User: The target is an Mth938-like domain-containing protein from Thiofilum: MKFSEALLDSTYRITGYDAQTLKVNGQVFEQSILLTAQSLEQPWSTKTFRDWGVSDITPLLQLKVEILLIGSGYRYQPLAPELYQLLVEHKQGFEVMDTAAACRTFNLLLMEARSVAAALFIN
The starting antibody Fv is: VH: QVQLVESGPEMRKPGESLKISCKTSGYKLYYPRIAWVRQLPGKGLQWMGIINAGDSITRYHPSVQGHVTMSTDSSLTTAYLQWSSLKASDTGIYYCARPPPGLIIDSGLQSWGQGTLVTVSS VL: DIQLTQSPDSLAVSLGERATINCKSSQSLFNEDFDKNLLAWYQHKSGQPPKLLFFWASFRASGVSDRFSGSGSGTDFTLTIDNLQAEDVALYYCQHYFGRNKNFGQGTKLEIK

Backbone model:
Amino acid sequence: MKFSEALLDSTYRITGYDAQTLKVNGQVFEQSILLTAQSLEQPWSTKTFRDWGVSDITPLLQLKVEILLIGSGYRYQPLAPELYQLLVEHKQGFEVMDTAAACRTFNLLLMEARSVAAALFIN
Amino acid sequence: QVQLVESGPEMRKPGESLKISCKTSGYKLYYPRIAWVRQLPGKGLQWMGIINAGDSITRYHPSVQGHVTMSTDSSLTTAYLQWSSLKASDTGIYYCARPPPGLIIDSGLQSWGQGTLVTVSS
Amino acid sequence: DIQLTQSPDSLAVSLGERATINCKSSQSLFNEDFDKNLLAWYQHKSGQPPKLLFFWASFRASGVSDRFSGSGSGTDFTLTIDNLQAEDVALYYCQHYFGRNKNFGQGTKLEIK
Repeated sequence: MKFSEALLDSTYRITGYDAQTLKVNGQVFEQSILLTAQSLEQPWSTKTFRDWGVSDITPLLQLKVEILLIGSGYRYQPLAPELYQLLVEHKQGFEVMDTAAACRTFNLLLMEARSVAAALFIN
Repeated sequence: QVQLVESGPEMRKPGESLKISCKTSGYKLYYPRIAWVRQLPGKGLQWMGIINAGDSITRYHPSVQGHVTMSTDSSLTTAYLQWSSLKASDTGIYYCARPPPGLIIDSGLQSWGQGTLVTVSS
Repeated sequence: DIQLTQSPDSLAVSLGERATINCKSSQSLFNEDFDKNLLAWYQHKSGQPPKLLFFWASFRASGVSDRFSGSGSGTDFTLTIDNLQAEDVALYYCQHYFGRNKNFGQGTKLEIK
């Protein structure tokens, strides 16, 4: 009887955050991540949230998710106006918040079976 | 104007299988979520769970986990609720419902199907 | 798991008077990140599907009469129906969506006295 593929395809969940690290399924990350229920990527390497430019958010515009969460780091920082406008023009549902709030919201939305991606900056 | 149309009434015996449907229309976002809510005889409303049609993520209430299966069709317009083996205690009315689209924090269940009566008796 | 207890289980109120239904949660339903109480109210009339009345405790759903109001925060919530009309006879439910299991209260039956 075969089946546990759904049990073997673990869902990514955020298990911890502080100003230095982010934990996903217990694994520690010290740099920003792009997270969905089924994928984890680090497309921005050492770039800070304030250094985010148009080319950096282009991959987000191609995601097929209902909700995009943007965690700006330990403290809330607004999204640059140019980037904000791009998300609005693509009719992307999104919210910018501090990363602790984004982590809590990501886990909540997964419990509600929402289609969500989180771009999370740590500090 | 989201519309939810459920399949018609069903009569079954204990141990039989059943699959009921909820067809959605009037909404064009890619990831519709469909909740199932039941009302058993003499009882109030009971949330059974929710499915996201786009990525098949499901959440079941513990009272129905392992007893029912939620699924969708490949066109993402129809949600299904199914039993592999019905019990007499499954007799009741089964509603599909949707939360409103476009809100990050859910606002309850805005759109409801008309309900499917399921009768399970010997 | 979060449980909702409604009171009373049933009430009878004269036409034109005020009906009050309470819902108490076993835990706070307040989401600090969005400043919202994650509670909804529904009206369920015989032979019809449930109808959403309020979400986020106090936000009126489309098509709901001004005679209805929702209030409360944290663990204690109230649905109020002013100037009661015959068409208001129904079962009324609160539901939370704070945790994994989106439980309903047990329901309150409203009748005309």
Where do they meet?

Model: Every structure and binding outcome here is a computational prediction, not a measurement. Numbering is sequential along each chain; antibody residues are marked heavy or light, and the rest are the target's. The heavy chain covers the Leu110–Ser115 stretch and Lys64–Ile67, while light CDR-L1 meets Glu95, Met97 and the helix around Arg104.

User: Taking the best design so far as each round's reference, does heavy Y31D/R33N/R59Y with light N31Y enhance predicted binding?

Model: No, predicted binding falls sharply. Heavy Tyr31, Arg33 and Arg59 hydrogen-bond to the backbone of Lys64, Glu112 and Leu110, respectively. Replacing them together may remove too many anchors, and no reliable pose emerges.

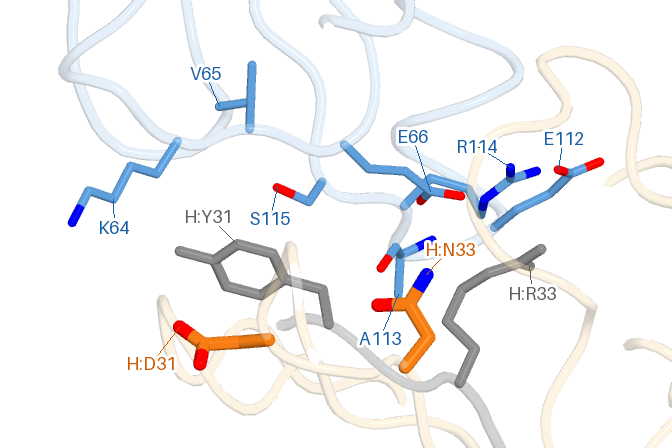
Heavy R33N/Y31D near Lys64 and Glu112, with old side chains gray, new ones orange and target residues blue. Each close-up shows one of several predicted models, with close polar atoms joined by dashes; the text goes by what most predictions agree on, which may be fewer bonds.

User: Would heavy R33L with light N31R/R100M be predicted to bind weaker or stronger?

Model: Much weaker, most likely, with no dependable pose. The light positions only graze the target, so the likelier cause is heavy Leu33, whose side chain cannot hydrogen-bond to Glu112.

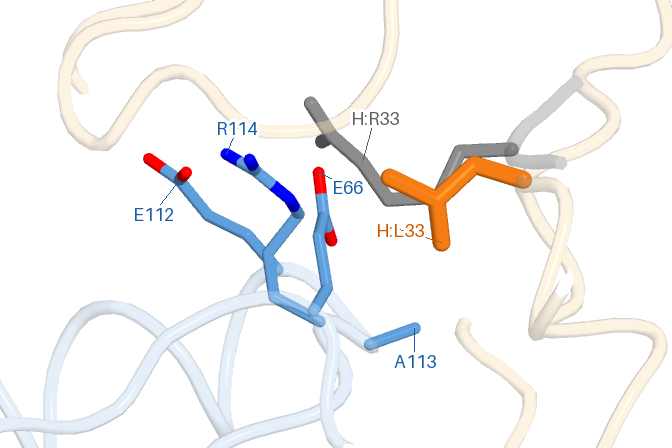
Heavy R33L beside Glu112 and Arg114.

User: Is heavy Y31R/I104R with light D33A/Y97V worth keeping?

Model: No, modelled binding declines steeply and the placement is uncertain. Heavy Arg104 puts a charge where isoleucine rests against hydrophobic Ile67, and light Ala33 gives up a salt bridge to the target's Arg104. Either could hurt.

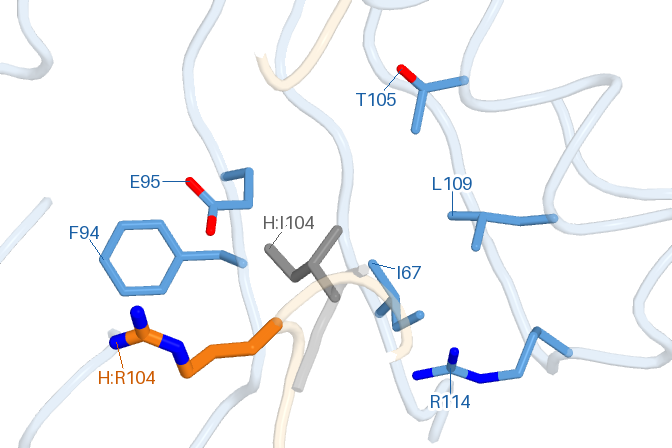
Heavy I104R near Ile67 and Leu109.

User: Does heavy R33Q/D55H/I104F with light R100V enhance modelled binding?

Model: No, it is predicted to reduce binding greatly, leaving no trustworthy pose. Heavy Gln33 lacks arginine's reach toward Glu112, and heavy Phe104 may be too bulky beside Ile67.

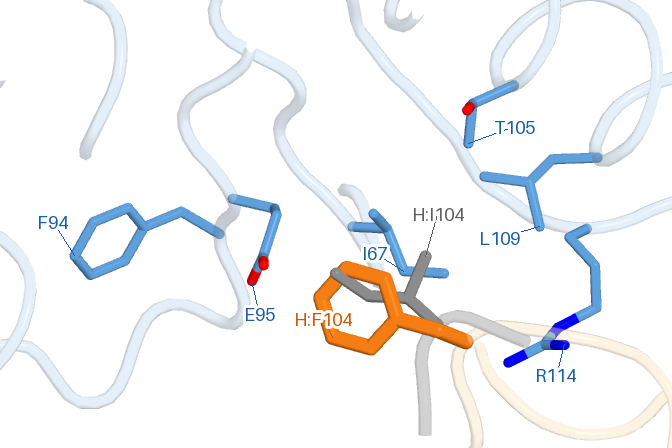
Heavy I104F near Ile67 and Leu109.

User: Would heavy Y31F with light F34H be expected to bind weaker or stronger?

Model: Stronger, most likely, and it becomes the reference. Heavy Phe31 loses the hydroxyl's bond to Lys64 but lies against Lys64, Val65, Glu66 and Ser115. Light His34 trades phenylalanine's Met97 contact for a hydrogen bond to Glu95. Either mutation could supply the gain.

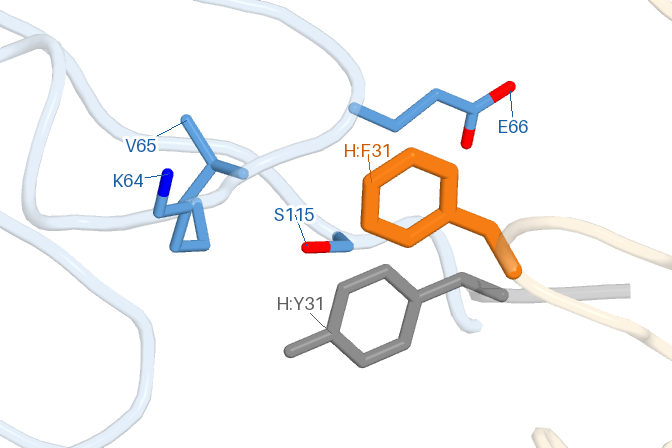
Heavy Y31F against Lys64, Val65, Glu66 and Ser115.

User: Is heavy L103F with light D33K/Y97L/F98L worth adopting?

Model: No, expected binding drops heavily, with no convincing pose. Light Lys33 would face the target's Arg104 with a like charge, plausibly turning a salt bridge into repulsion.

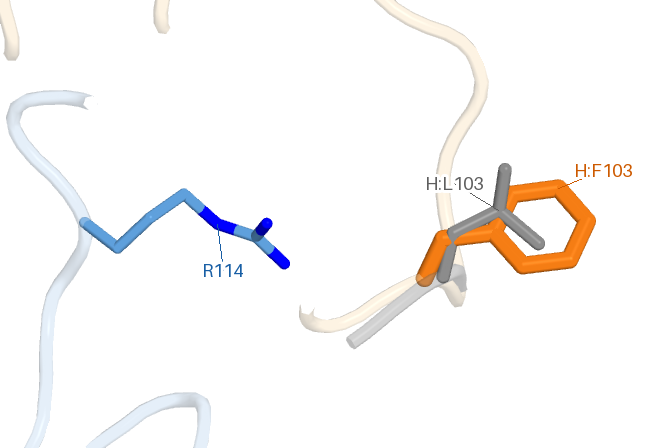
Heavy L103F near Arg114, overlaid on the reference pose.

User: Does heavy R33E/I50L/N52K with light D33E improve computed binding?

Model: No, the prediction is far worse and the pose unresolved. Heavy Glu33 cannot donate arginine's hydrogen bond to the Glu112 backbone, and heavy Lys52 replaces the compact asparagine that bonds to the Ala113 backbone.

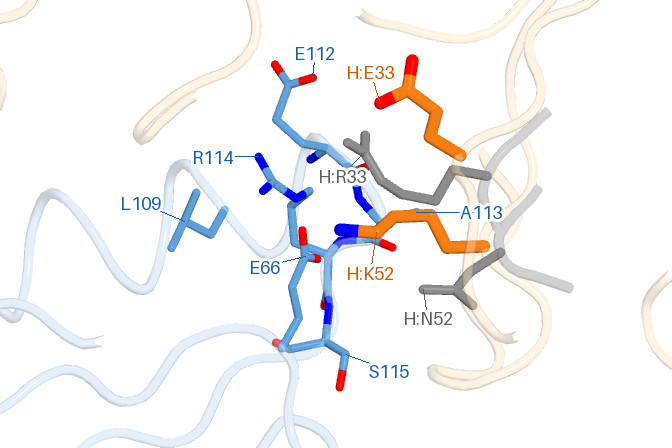
Heavy R33E/N52K near Glu112 and Ala113, overlaid on the reference pose.

User: Would predicted binding be weaker or stronger for heavy I104Y with light H34R/F98L?

Model: Probably far weaker, with no settled pose. Heavy 104 again receives a large ring beside Ile67, which may crowd it, though light His34's bond to Glu95 is also at stake.

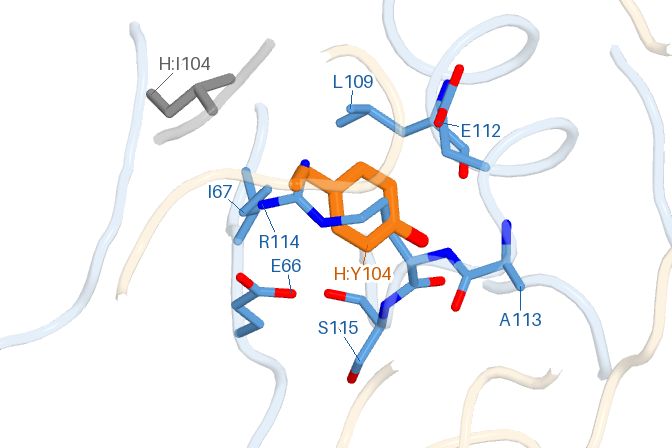
Heavy I104Y near Ile67 and Arg114, overlaid on the reference pose.

User: Is heavy F31Y/L103P with light H34F/L38Y worth keeping?

Model: No, computed binding declines severely and no credible pose remains. Besides undoing round 5, it introduces heavy Pro103, which has no amide hydrogen and restricts a backbone that bonds to Arg114.

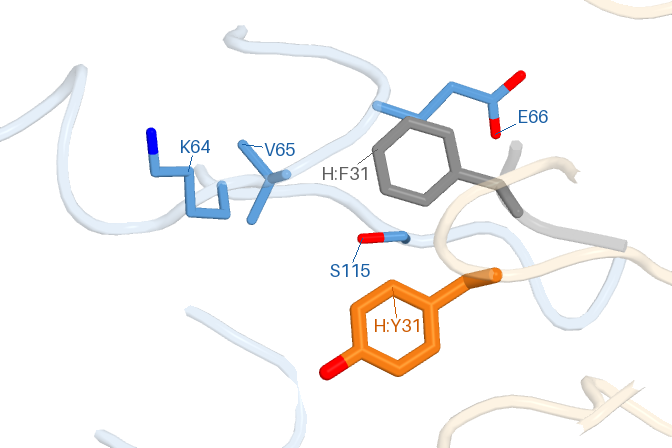
Heavy F31Y near Lys64 and Val65, overlaid on the reference pose.

User: Is heavy F31S/R33G/I105V/D106E expected to enhance binding?

Model: No, predicted binding is much poorer, without a reliable placement. Serine and glycine probably leave gaps where heavy Phe31 covers Val65 and heavy Arg33 meets Glu112–Arg114.

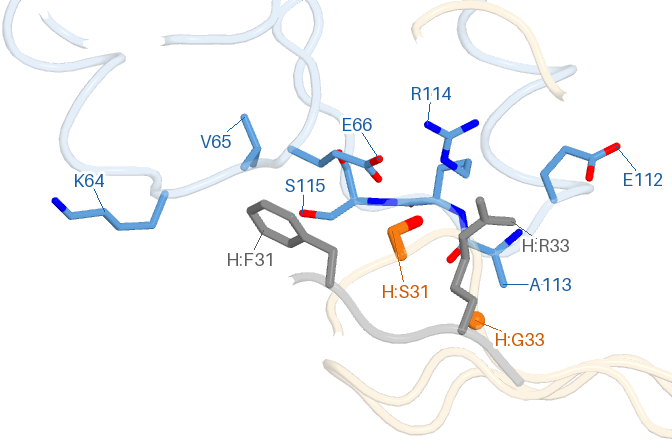
Heavy F31S/R33G near Val65 and Glu112, overlaid on the reference pose.

User: Would heavy S56G/L103R/I104L be predicted to bind weaker or stronger?

Model: Stronger, most likely, so this is the new reference. Heavy Leu104 keeps the Ile67 contact and also reaches Glu95, Thr105 and Leu109, suggesting that leucine fills this space better, though its effect is not isolated. Heavy 103 and 104 retain their backbone bonds to Arg114, while heavy Gly56 makes no lasting contact. Light His34 shifts its hydrogen bond from Glu95 to Thr105.

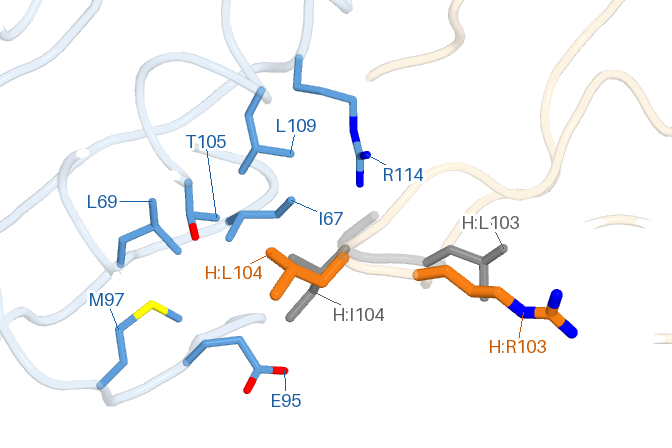
Heavy I104L/L103R with Ile67, Leu109 and Arg114.

User: Is heavy I50V/D106R with light N31I worth adopting?

Model: No, modelled binding declines sharply. Heavy Arg106 forfeits aspartate's salt bridge to Arg114, and heavy Arg33 leaves the Glu112 backbone for Glu66. Light Ile31's firmer contact with Leu108 apparently cannot compensate.

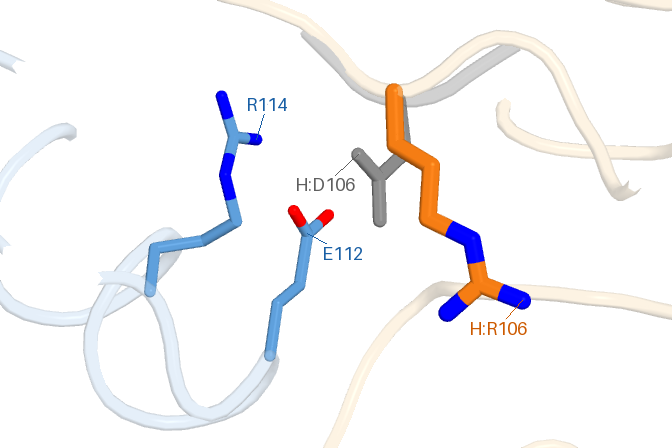
Heavy D106R between Glu112 and Arg114.

User: Does heavy T58K/D106G with light D35N enhance modelled binding?

Model: No, it is predicted to reduce binding. Heavy Gly106 removes a like charge near Glu112 and bonds to that residue through its backbone, but loses the Arg114 salt bridge. Neither other position has a stable target contact, so the bridge seems to matter more.

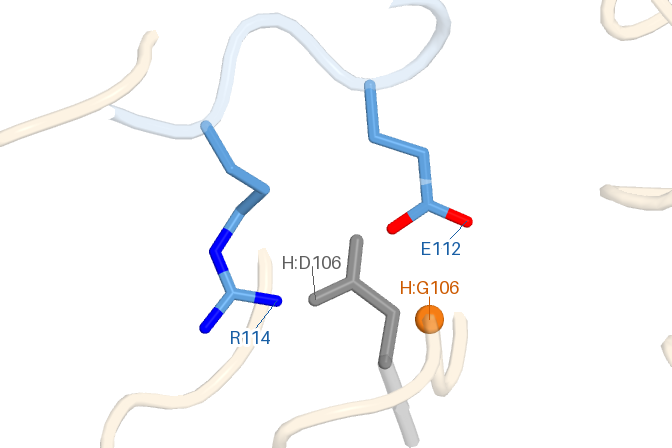
Heavy D106G beside Glu112 and Arg114.

User: Would computed binding be weaker or stronger with heavy F31R/I50K/T58N?

Model: Much weaker, most likely. Heavy Arg31 and Lys50 gain bonds to the Lys64 and Ala113 backbones, but heavy 31 loses touch with Glu66 and Ser115, and heavy Arg33 again swaps Glu112 for Glu66. The new bonds seem to come at the expense of the existing fit.

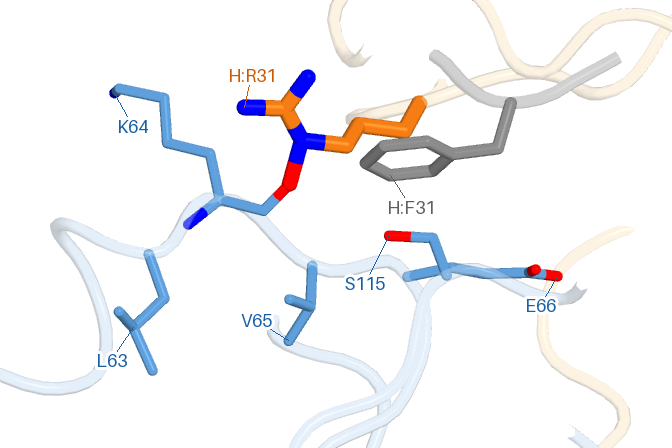
Heavy F31R near Lys64 and Val65.

User: Is heavy N52T/I105V worth keeping?

Model: No, expected binding falls steeply and the pose becomes doubtful. Heavy Ile105 only brushes Leu108, so suspicion falls on heavy Thr52, which may be too short to make asparagine's bond to the Ala113 backbone.

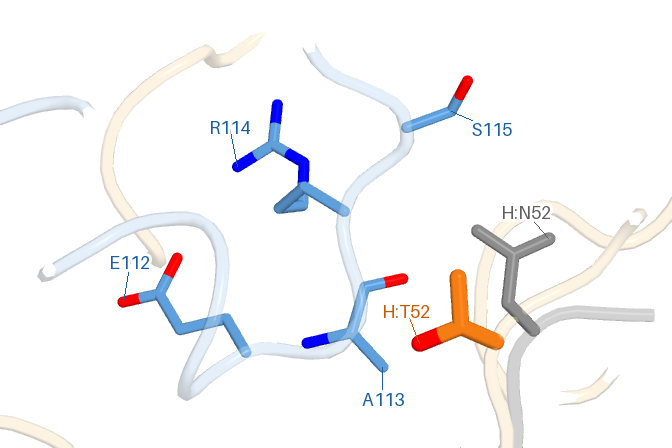
Heavy N52T near Ala113, overlaid on the reference pose.

User: Does heavy L29S/D55N/I57L with light D35N enhance computed binding?

Model: Yes, predicted binding improves, making this the reference. Heavy Leu57 reaches Ala37 as well as Ala113, and heavy Asn55 newly skims Gln38, Arg114 and Ser115. Heavy Ser29 and light Asn35 hold no persistent contact. The wider hydrophobic cover may help, but the credit cannot be divided.

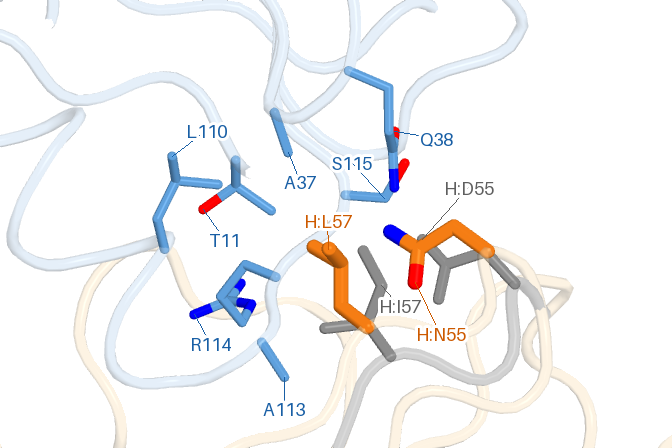
Heavy I57L/D55N near Ala37, Gln38 and Ala113.

User: Would heavy D106G with light H34F/F59T/Y97N be expected to bind weaker or stronger?

Model: Far weaker, most likely. Light Phe34 regains Glu95 and Met97 but cannot make histidine's hydrogen bond to Thr105, and heavy Gly106 again drops the Arg114 salt bridge. Extra packing on Leu109, Met111 and Ala113 apparently does not replace these polar contacts.

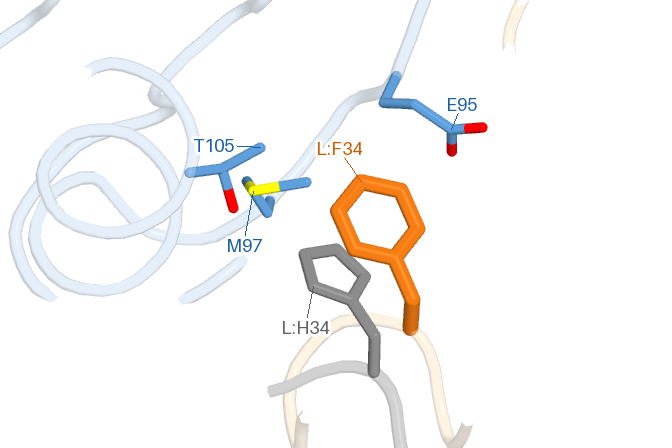
Light H34F against Glu95, Met97 and Thr105.

User: Which design is best overall?

Model: The round 16 design, which carries heavy L29S/Y31F/D55N/S56G/I57L/L103R/I104L and light F34H/D35N. It is predicted to bind far better than the start, with a confidently modelled interface.

Its sequence is: VH: QVQLVESGPEMRKPGESLKISCKTSGYKSYFPRIAWVRQLPGKGLQWMGIINAGNGLTRYHPSVQGHVTMSTDSSLTTAYLQWSSLKASDTGIYYCARPPPGRLIDSGLQSWGQGTLVTVSS VL: DIQLTQSPDSLAVSLGERATINCKSSQSLFNEDHNKNLLAWYQHKSGQPPKLLFFWASFRASGVSDRFSGSGSGTDFTLTIDNLQAEDVALYYCQHYFGRNKNFGQGTKLEIK

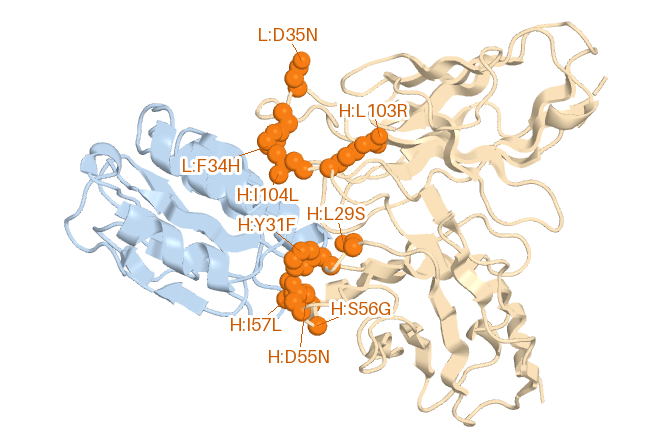
The whole final complex, with the target pale blue, the antibody pale orange and side chains that differ from the start as orange spheres.

User: What does this target want from a binder?

Model: The predictions favor a polar grip on Leu110–Arg114. Heavy Arg59, Arg33 and Asn52 hydrogen-bond to the target's backbone, and the backbone of heavy 103 and 104 holds Arg114. Aspartates at heavy 106 and light 33 pair with the target's Arg114 and Arg104, respectively.

Around that grip, they favor phenylalanine at heavy 31 over Lys64–Glu66, leucine at heavy 104 against Ile67 and Leu109, leucine at heavy 57 against Ala37 and Ala113, and histidine at light 34 bonding to Thr105.

They argue against replacing heavy Arg33, Asn52 or either aspartate, putting a ring or charge at heavy 104, or placing a small or charged residue at heavy 31. Because every round combines mutations, each of these preferences remains an inference.